Biochemist: A single phenylalanine is the only aromatic residue in this site on an isomerase from Variovorax. The binder is an 88-residue minibinder.

Target sequence: MTHSATVQTYSSAWSQATEQGIREALALCWTPASTYTDPITPTATGPEELAAVILDFRARYPGAFIVPASQLDVHHTVGRFAWLLKSPAPLEADGTAYGLEMDGFDYVEFSEDGGRILKITGFFGPLRA

Starting binder: SEEEEEREELKKEARELVEEVVQVPEEDRAEVLRDAFEEMGFSEDMSKVLTLQGLAIENIYEAAGDDELVEEQIDSFVRNLLEELEEQ

The two are predicted to dock like this:
């Protein structure tokens, strides 16, 4: 897989209709040593812990979904992309109210061949001037 | 340009596939998508990847009802598909 396909597979896990779809997507793009973190998630290691993060998100915000909102910007084994979270109910994270939409960005570290994600670090909201 | 025309045609085909798949019972959707990608000539492994991406897009289509958002996801999907084909 290209870097972009790997990120698309990862992103698809956040918008799968089923728990099995989440696990299957992560099986294709994640490793047992891969880590995920964001402002409200300290660190999830491996696909099972990340699946639990995704499932908790879906339980907290029923009907919400996350989609990529930019092309992947990549060089060597690192990258970044924007995402958009939409929810039928008001969003709140890290003490900030976002209404029904929240922008964010992910920093990505890839395996050498680009087929696996080794690390995601998420950030919420737009950059401040 | 020839690339722009190919991309636009693929986007149209992907949209039609999403609209077809949402008419299928949920338990059968993955098989329908996988069969479609295999018929297009993708390997078994790549068809699995594309199927998971397609399932996410059709779930967004049903959840959001937002044609503009769905078109953006289809556009991204087609761009990635074309990139994968170039690496063959």
């Amino acid at each position: 897989m290209t870097h972009s396909a790997t990120v698309q597979t990862y992103s698809s896990a956040w918008s799968q209709a089923t728990e099995q779809g989440i696990r299957e997507a992560l099986a294709l793009c994640w490793t047992p040593a891969s880590t995920y973190t964001d402002p409200i998630t300290p660190t999830a290691t491996g696909p099972e812990e990340l699946a639990a993060v995704i499932l908790d998100f879906r339980a907290r915000y029923p009907g919400a979904f996350i989609v990529p909102a930019s092309q992947l910007d990549v060089h060597h084994t690192v990258g970044r992309f924007a995402w958009l979270l939409k929810s039928p109910a008001p969003l709140e994270a890290d003490g900030t109210a976002y209404g029904l939409e929240m922008d964010g960005f992910d920093y990505v570290e890839f395996s050498e061949d680009g087929g696996r994600i080794l690390k995601i670090t998420g950030f919420f909201g737009p950059l401040r001037a | 340009s020839e690339e722009e025309e190919e991309r636009e045609e693929l986007k149209k085909e992907a949209r039609e596939l999403v609209e077809e798949v949402v008419q299928v019972p949920e338990e059968d959707r993955a098989e329908v998508l996988r069969d479609a990608f295999e018929e297009m000539g993708f390997s078994e492994d790549m068809s699995k990847v594309l199927t998971l991406q397609g399932l996410a897009i059709e779930n967004i289509y049903e959840a959001a009802g937002d044609d503009e958002l769905v078109e953006e996801q289809i556009d991204s999907f087609v761009r990635n598909l074309l990139e994968e084909l170039e690496e063959q």

How do they meet?

Structural biologist: All structures and binding outcomes here are computational predictions, not experimental measurements. Binder I60, A64 and L69 gather around that phenylalanine, target F65, and binder D66 forms a salt bridge with target K86. The binder's helix 3 lies against the target's helices, while helix 4 runs from the target's strands toward its N-terminus.

Biochemist: What does K48->R do in helix 3?

Structural biologist: The lysine has no lasting target contact. The calculation is indifferent, so the start remains our working design. Arginine keeps the charge and only grazes target L28.

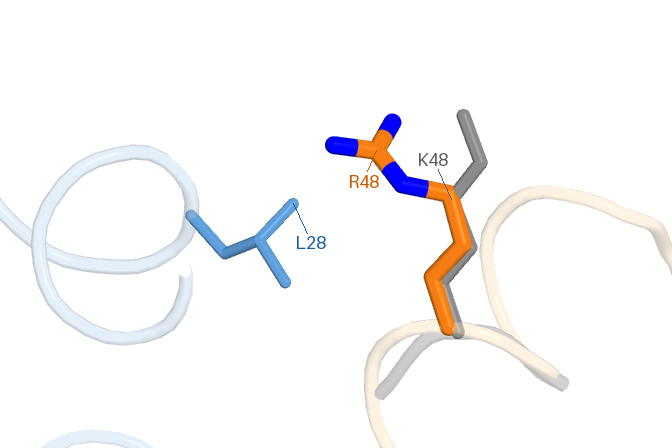
K48->R beside target L28, with the old side chain gray, the new one orange and target residues blue. Throughout, dashed lines are the polar contacts of just the one model drawn; a bond that most other predictions lack is treated as absent in the text.

Biochemist: And R7->K, in helix 1?

Structural biologist: That arginine has no steady partner on the target. The candidate comes out about level and is not kept. Lysine makes no steady contact either.

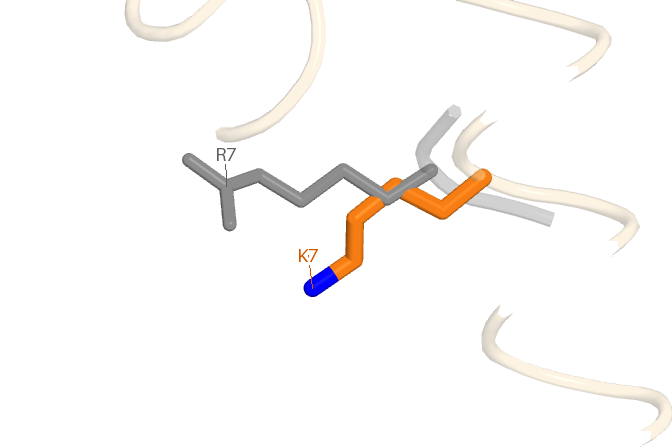
R7->K, with no target residue near enough to draw.

Biochemist: What about V49->A/N80->T?

Structural biologist: V49 in helix 3 rests against target M1, and N80 in helix 4 brushes target S4 and Q8. The pair is favored and becomes the working design. A49 only skims target M1, T9 and L28, while T80 meets target A5. Binder L52 trades target L28 for G21, and binder D45 picks up that leucine. Threonine's methyl group may suit the small alanine, but neither replacement is tested alone.

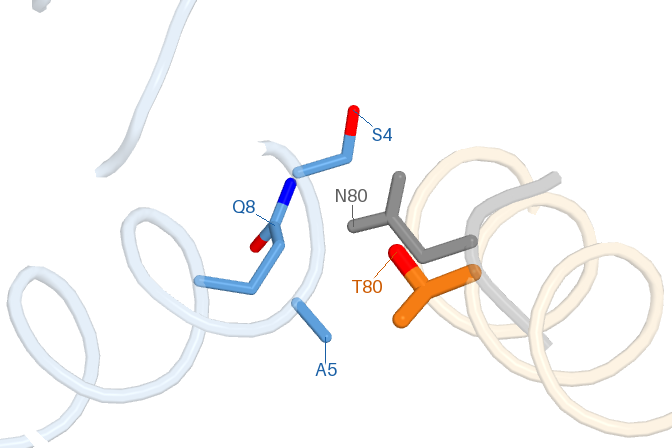
N80->T with target S4, A5 and Q8.

Biochemist: How does N59->M fare?

Structural biologist: N59, in helix 3, hydrogen-bonds to the backbone of target S15 and touches A17. The calculation strongly disfavors methionine, so asparagine stays. No reliable bound arrangement emerges. Methionine cannot donate that hydrogen bond, which may help position the helix.

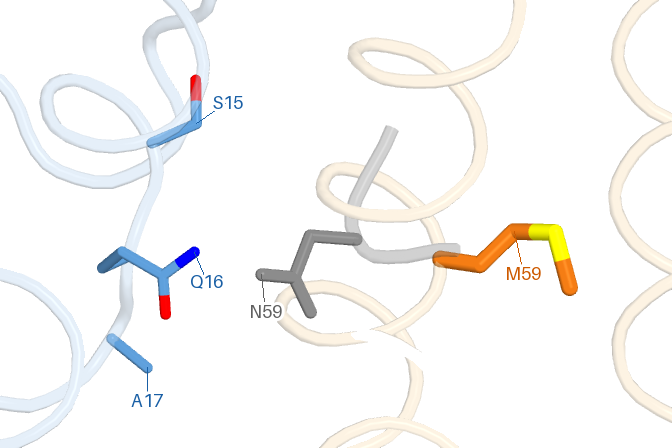
N59->M with target S15, Q16 and A17.

Biochemist: Take Q73->L/R79->N/E84->H, all in helix 4.

Structural biologist: Q73 touches target V67 and hydrogen-bonds to the P68 backbone. R79 lies against target Q71. E84 contacts target A5 and hydrogen-bonds to both side chain and backbone of T2. This candidate is disfavored and dropped. L73 touches target V67 and P68 without the hydrogen bond, and N79 and H84 have no steady partners. The lost polar contacts may outweigh a new bond from binder T80 to target Q8, though the blame cannot be divided.

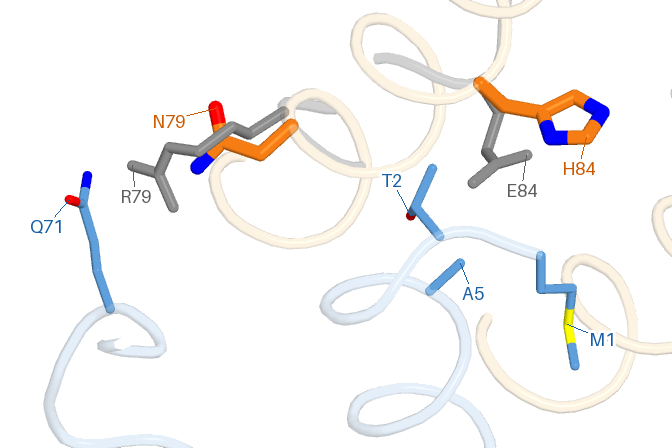
E84->H and R79->N with target M1, T2, A5 and Q71.

Biochemist: What happens with A56->K?

Structural biologist: This helix 3 alanine sits against target S12 and S15. Lysine is heavily disfavored, and alanine remains. The lysine hydrogen-bonds to target S11 and touches S15 and V67, but binder L52 loses its backbone hydrogen bond to target Q16 and its contacts with G21 and E24. A long side chain probably pries these closely set helices apart.

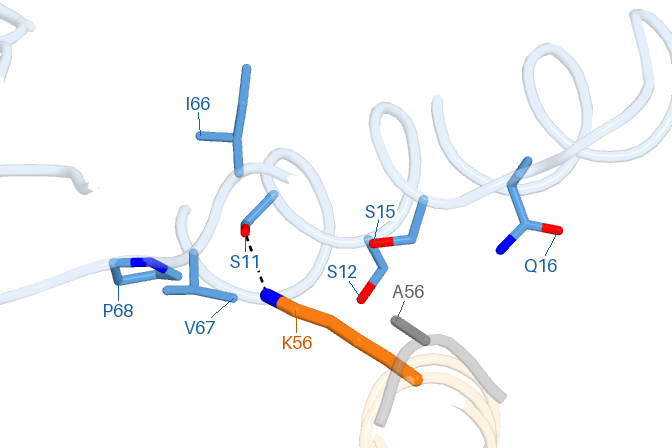
A56->K among target S11, S12, S15, Q16 and V67.

Biochemist: And L52->F/E83->D?

Structural biologist: Besides that backbone bond, L52 contacts target G21, E24 and A25. E83, in helix 4, touches target T2. The calculation disfavors the pair by a wide margin, leaving the working design unchanged. F52 keeps the bond and spreads over target Q16, E24, A25 and L28, while the shorter D83 hardly reaches target T2. Binder A56 loses target S15, and binder N59 loses target A17. The ring may displace helix 3, although the aspartate could contribute.

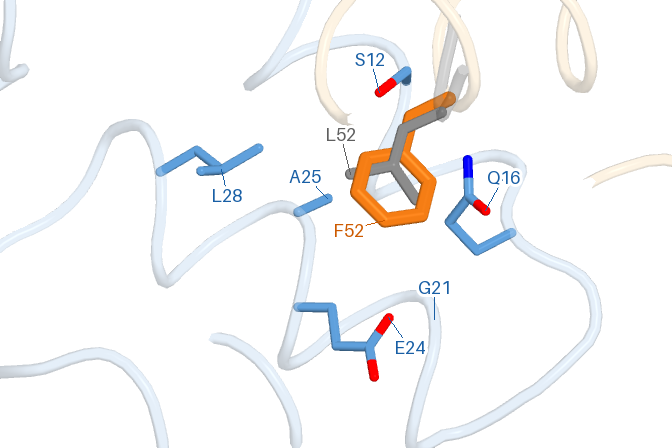
L52->F with target Q16, G21, E24, A25 and L28.

Biochemist: What about A49->V/L52->F?

Structural biologist: A49 lightly touches target M1, T9 and L28, and L52 sits as before. This pair is strongly disfavored and set aside. V49 contacts target M1 and L28, and F52 also leans on that leucine, which binder D45 loses. Binder S76 and T80 gain hydrogen bonds to target Q8, without rescuing the candidate. Phenylalanine is common to both setbacks, suggesting too much bulk at 52, but it is never isolated.

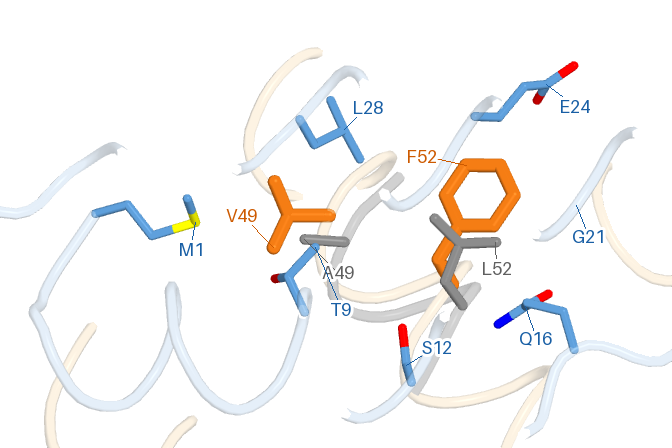
A49->V/L52->F with target M1, T9, Q16, E24 and L28.

Biochemist: What does L69->V do?

Structural biologist: L69, in helix 4, lies against target F65 and K86. Valine is favored by the calculation and carried forward. It contacts target F65 and V67, and binder D67 gains a salt bridge with target K86. The shorter side chain plausibly fits the hydrophobic strand surface while leaving the lysine room to pair with an acid.

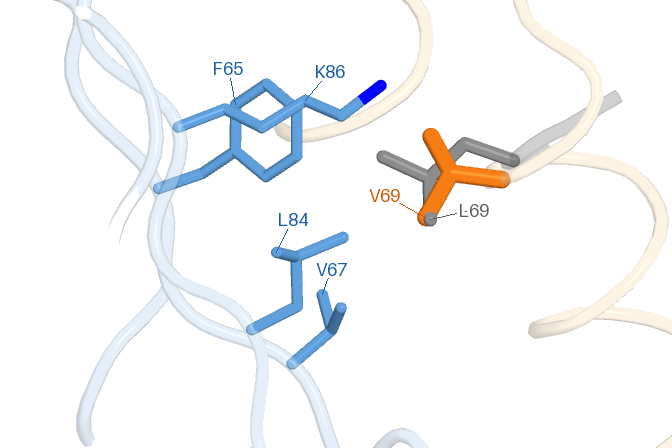
L69->V with target F65, V67, L84 and K86.

Biochemist: How about Q53->I, in helix 3?

Structural biologist: Q53 rests against target Q8. Isoleucine is sharply disfavored, so glutamine stays. The prediction gives no trustworthy placement, so there are no new contacts to explain the result. A branched, nonpolar side chain may fit poorly among this design's particular neighbors.

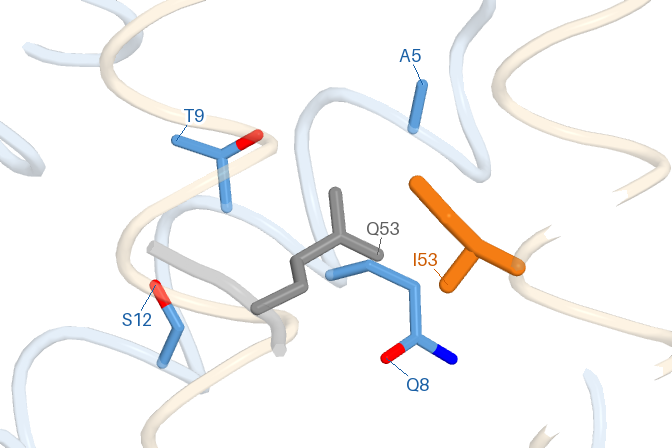
Q53->I laid onto the earlier design's pose, with target A5, Q8, T9 and S12.

Biochemist: And Q53->Y/E84->K?

Structural biologist: Q53 still meets target Q8, while E84 touches target M1 and A5 and holds T2 through hydrogen bonds. The candidate is strongly disfavored and discarded. Y53 hydrogen-bonds to target Q8, but K84 retains only target A5, and binder Q73 loses its bond to target P68. Reversing the charge near the target's N-terminus may hurt, as may the tyrosine's bulk.

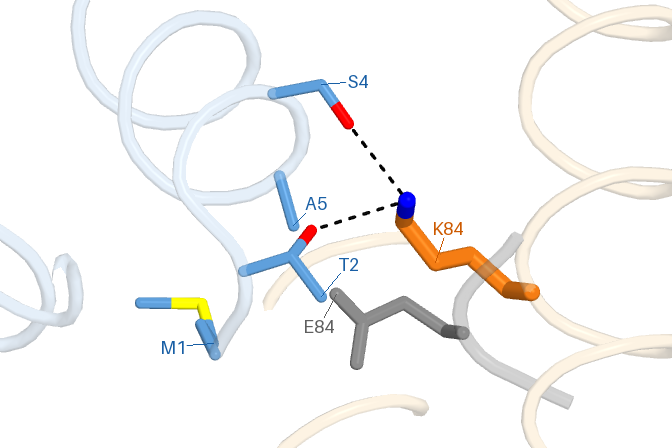
E84->K with target M1, T2, S4 and A5.

Biochemist: What comes of E26->Q/L52->A/S76->M?

Structural biologist: E26, in helix 2, has no stable contact. L52 touches target E24 and A25 and bonds to Q16, and S76, in helix 4, grazes target Q8. The calculation favors this set, making it the working design. Q26 reaches target T18, A52 keeps target A25 and the backbone bond, and M76 stretches across target P68, A69 and S70. Binder Q53 also gains a hydrogen bond to target T9. Methionine may fill unused space while alanine lets helix 3 settle, but the credit belongs to the set.

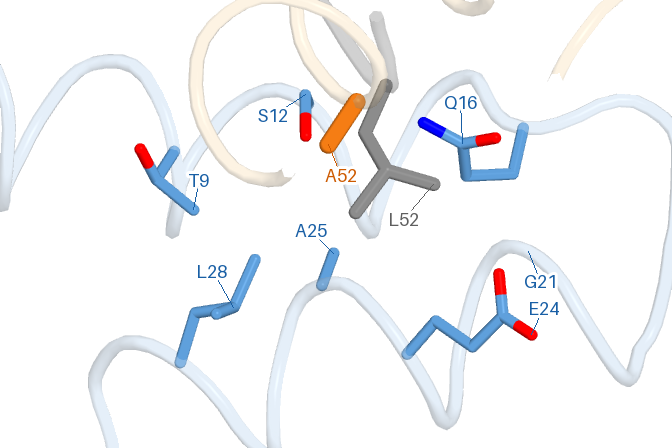
L52->A with target Q16, G21, E24, A25 and L28.

Biochemist: Consider V69->Y/M76->L.

Structural biologist: V69 now touches target F65 and K86, and M76 covers target P68 through S70. The pair is disfavored and not adopted. Y69 leaves target F65, contacting L84 and K86 and hydrogen-bonding to E101. L76 touches target P68 and Q71, and binder Q53 loses its bond to target T9. The new hydrogen bond apparently does not repay the altered packing.

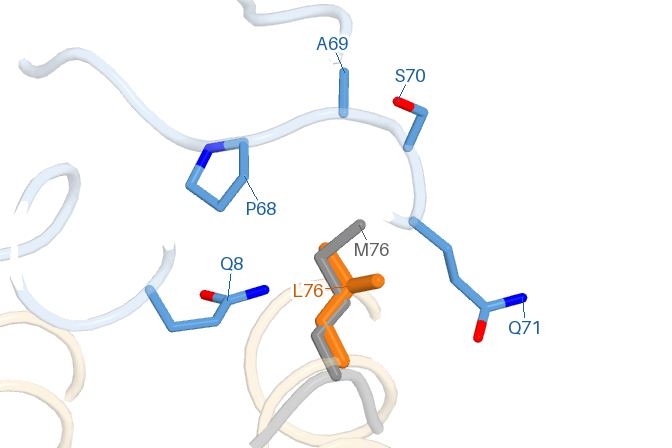
M76->L with target Q8, P68, A69, S70 and Q71.

Biochemist: What does Q53->I do in this working design?

Structural biologist: Here Q53 touches target Q8 and hydrogen-bonds to T9. The calculation has no real preference, and glutamine is retained. I53 lies against both target residues, and binder E83 gains a hydrogen bond to target T2. The same replacement is very costly without E26->Q/L52->A/S76->M, so that set seems to make it tolerable. The contacts do not show how.

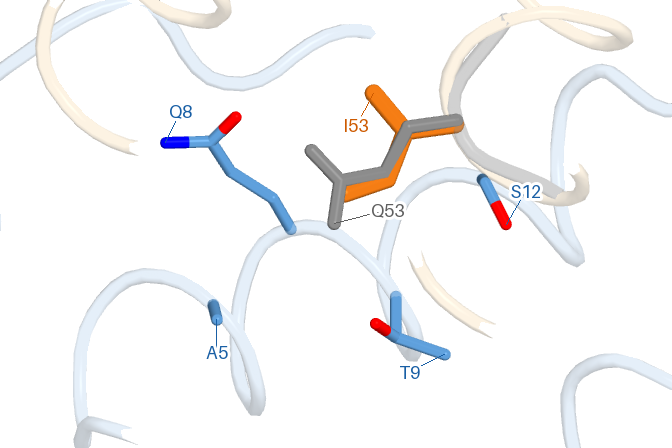
Q53->I with target A5, Q8, T9 and S12.

Biochemist: And V69->Y/M76->Q/E87->W?

Structural biologist: V69 contacts target F65 and K86, M76 spans target P68 through S70, and E87, late in helix 4, touches target T2. This candidate is heavily disfavored and left behind. Y69 keeps both partners and adds target L84 and a bond to E101, while W87 stays on target T2. Q76 hydrogen-bonds to target Q8 but abandons methionine's patch, and binder Q53 again loses its bond to target T9. The vacated patch is one plausible cause, and the recurring tyrosine another.

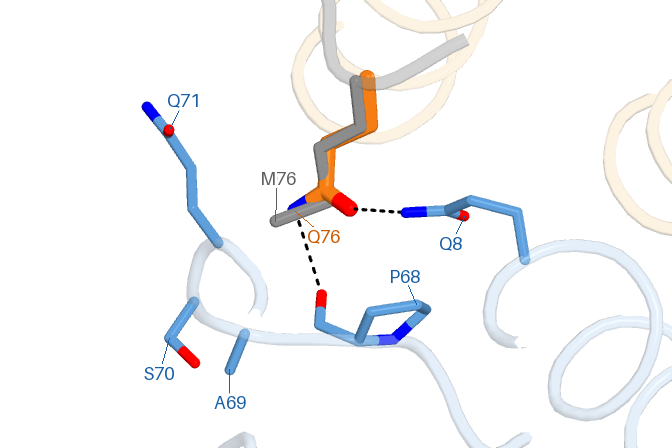
M76->Q with target Q8, P68, A69, S70 and Q71.

Biochemist: What about A49->R/E84->M?

Structural biologist: A49 only skims target M1, T9 and L28. E84 contacts target M1 and A5 and hydrogen-bonds to T2. The pair is favored by the calculation and kept. R49 lies along target M1, T9 and L28 and hydrogen-bonds to the backbones of L28 and G115. M84 touches only target M1, while binder E83 gains a bond to target T2. Arginine's long stem and carbonyl-binding tip probably suit this spot, and E83 may cover for the lost glutamate, though the two replacements cannot be separated.

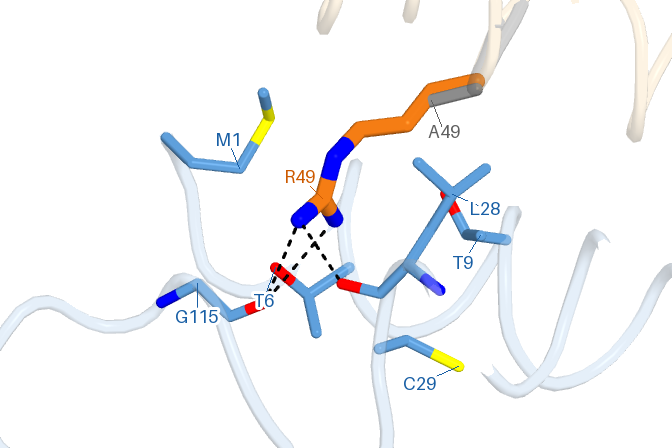
A49->R with target M1, T6, T9, L28, C29 and G115.

Biochemist: Which design is best overall?

Structural biologist: That one, carrying E26->Q/V49->R/L52->A/L69->V/S76->M/N80->T/E84->M relative to the start. It is strongly favored over the starting binder, and its interface is predicted with confidence.

Final sequence: SEEEEEREELKKEARELVEEVVQVPQEDRAEVLRDAFEEMGFSEDMSKRLTAQGLAIENIYEAAGDDEVVEEQIDMFVRTLLEMLEEQ

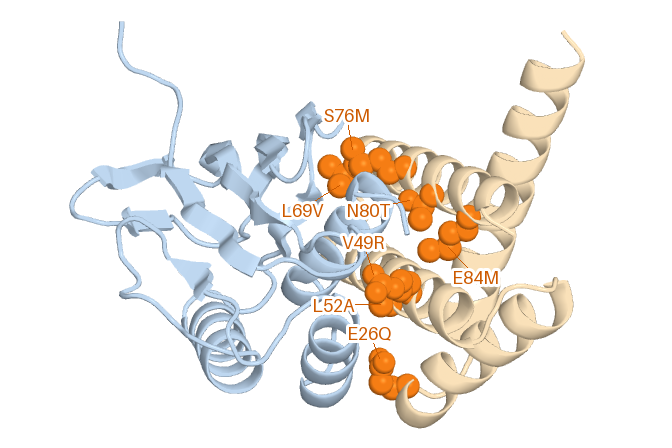
The final complex, with the target pale blue, the binder pale orange and side chains that differ from the start as orange spheres.

Biochemist: So what does this target want from a binder?

Structural biologist: The predictions favor an interface carried by helices 3 and 4. On helix 3, they favor small side chains at 52 and 56, an asparagine at 59 bonding to the target S15 backbone, and an arginine at 49 reaching the backbones of target L28 and G115. Glutamine is the safer choice at 53, where tolerance of isoleucine depends on context.

Around target F65, they favor nonpolar binder residues I60, A64 and V69, with an acid nearby for target K86. Along helix 4, the preferred design has Q73 bonding to target P68, M76 covering that proline, T80 against target A5, and M84 against target M1, with E83 and E87 hydrogen-bonding to the target's first residues. Among the retained replacements, only L69->V is favored in isolation; the rest have support as groups.

The predictions argue against lysine at 56 and methionine at 59. They also disfavor combinations that put aromatic rings at 52, 53 or 69, or that bring histidine or lysine to 84.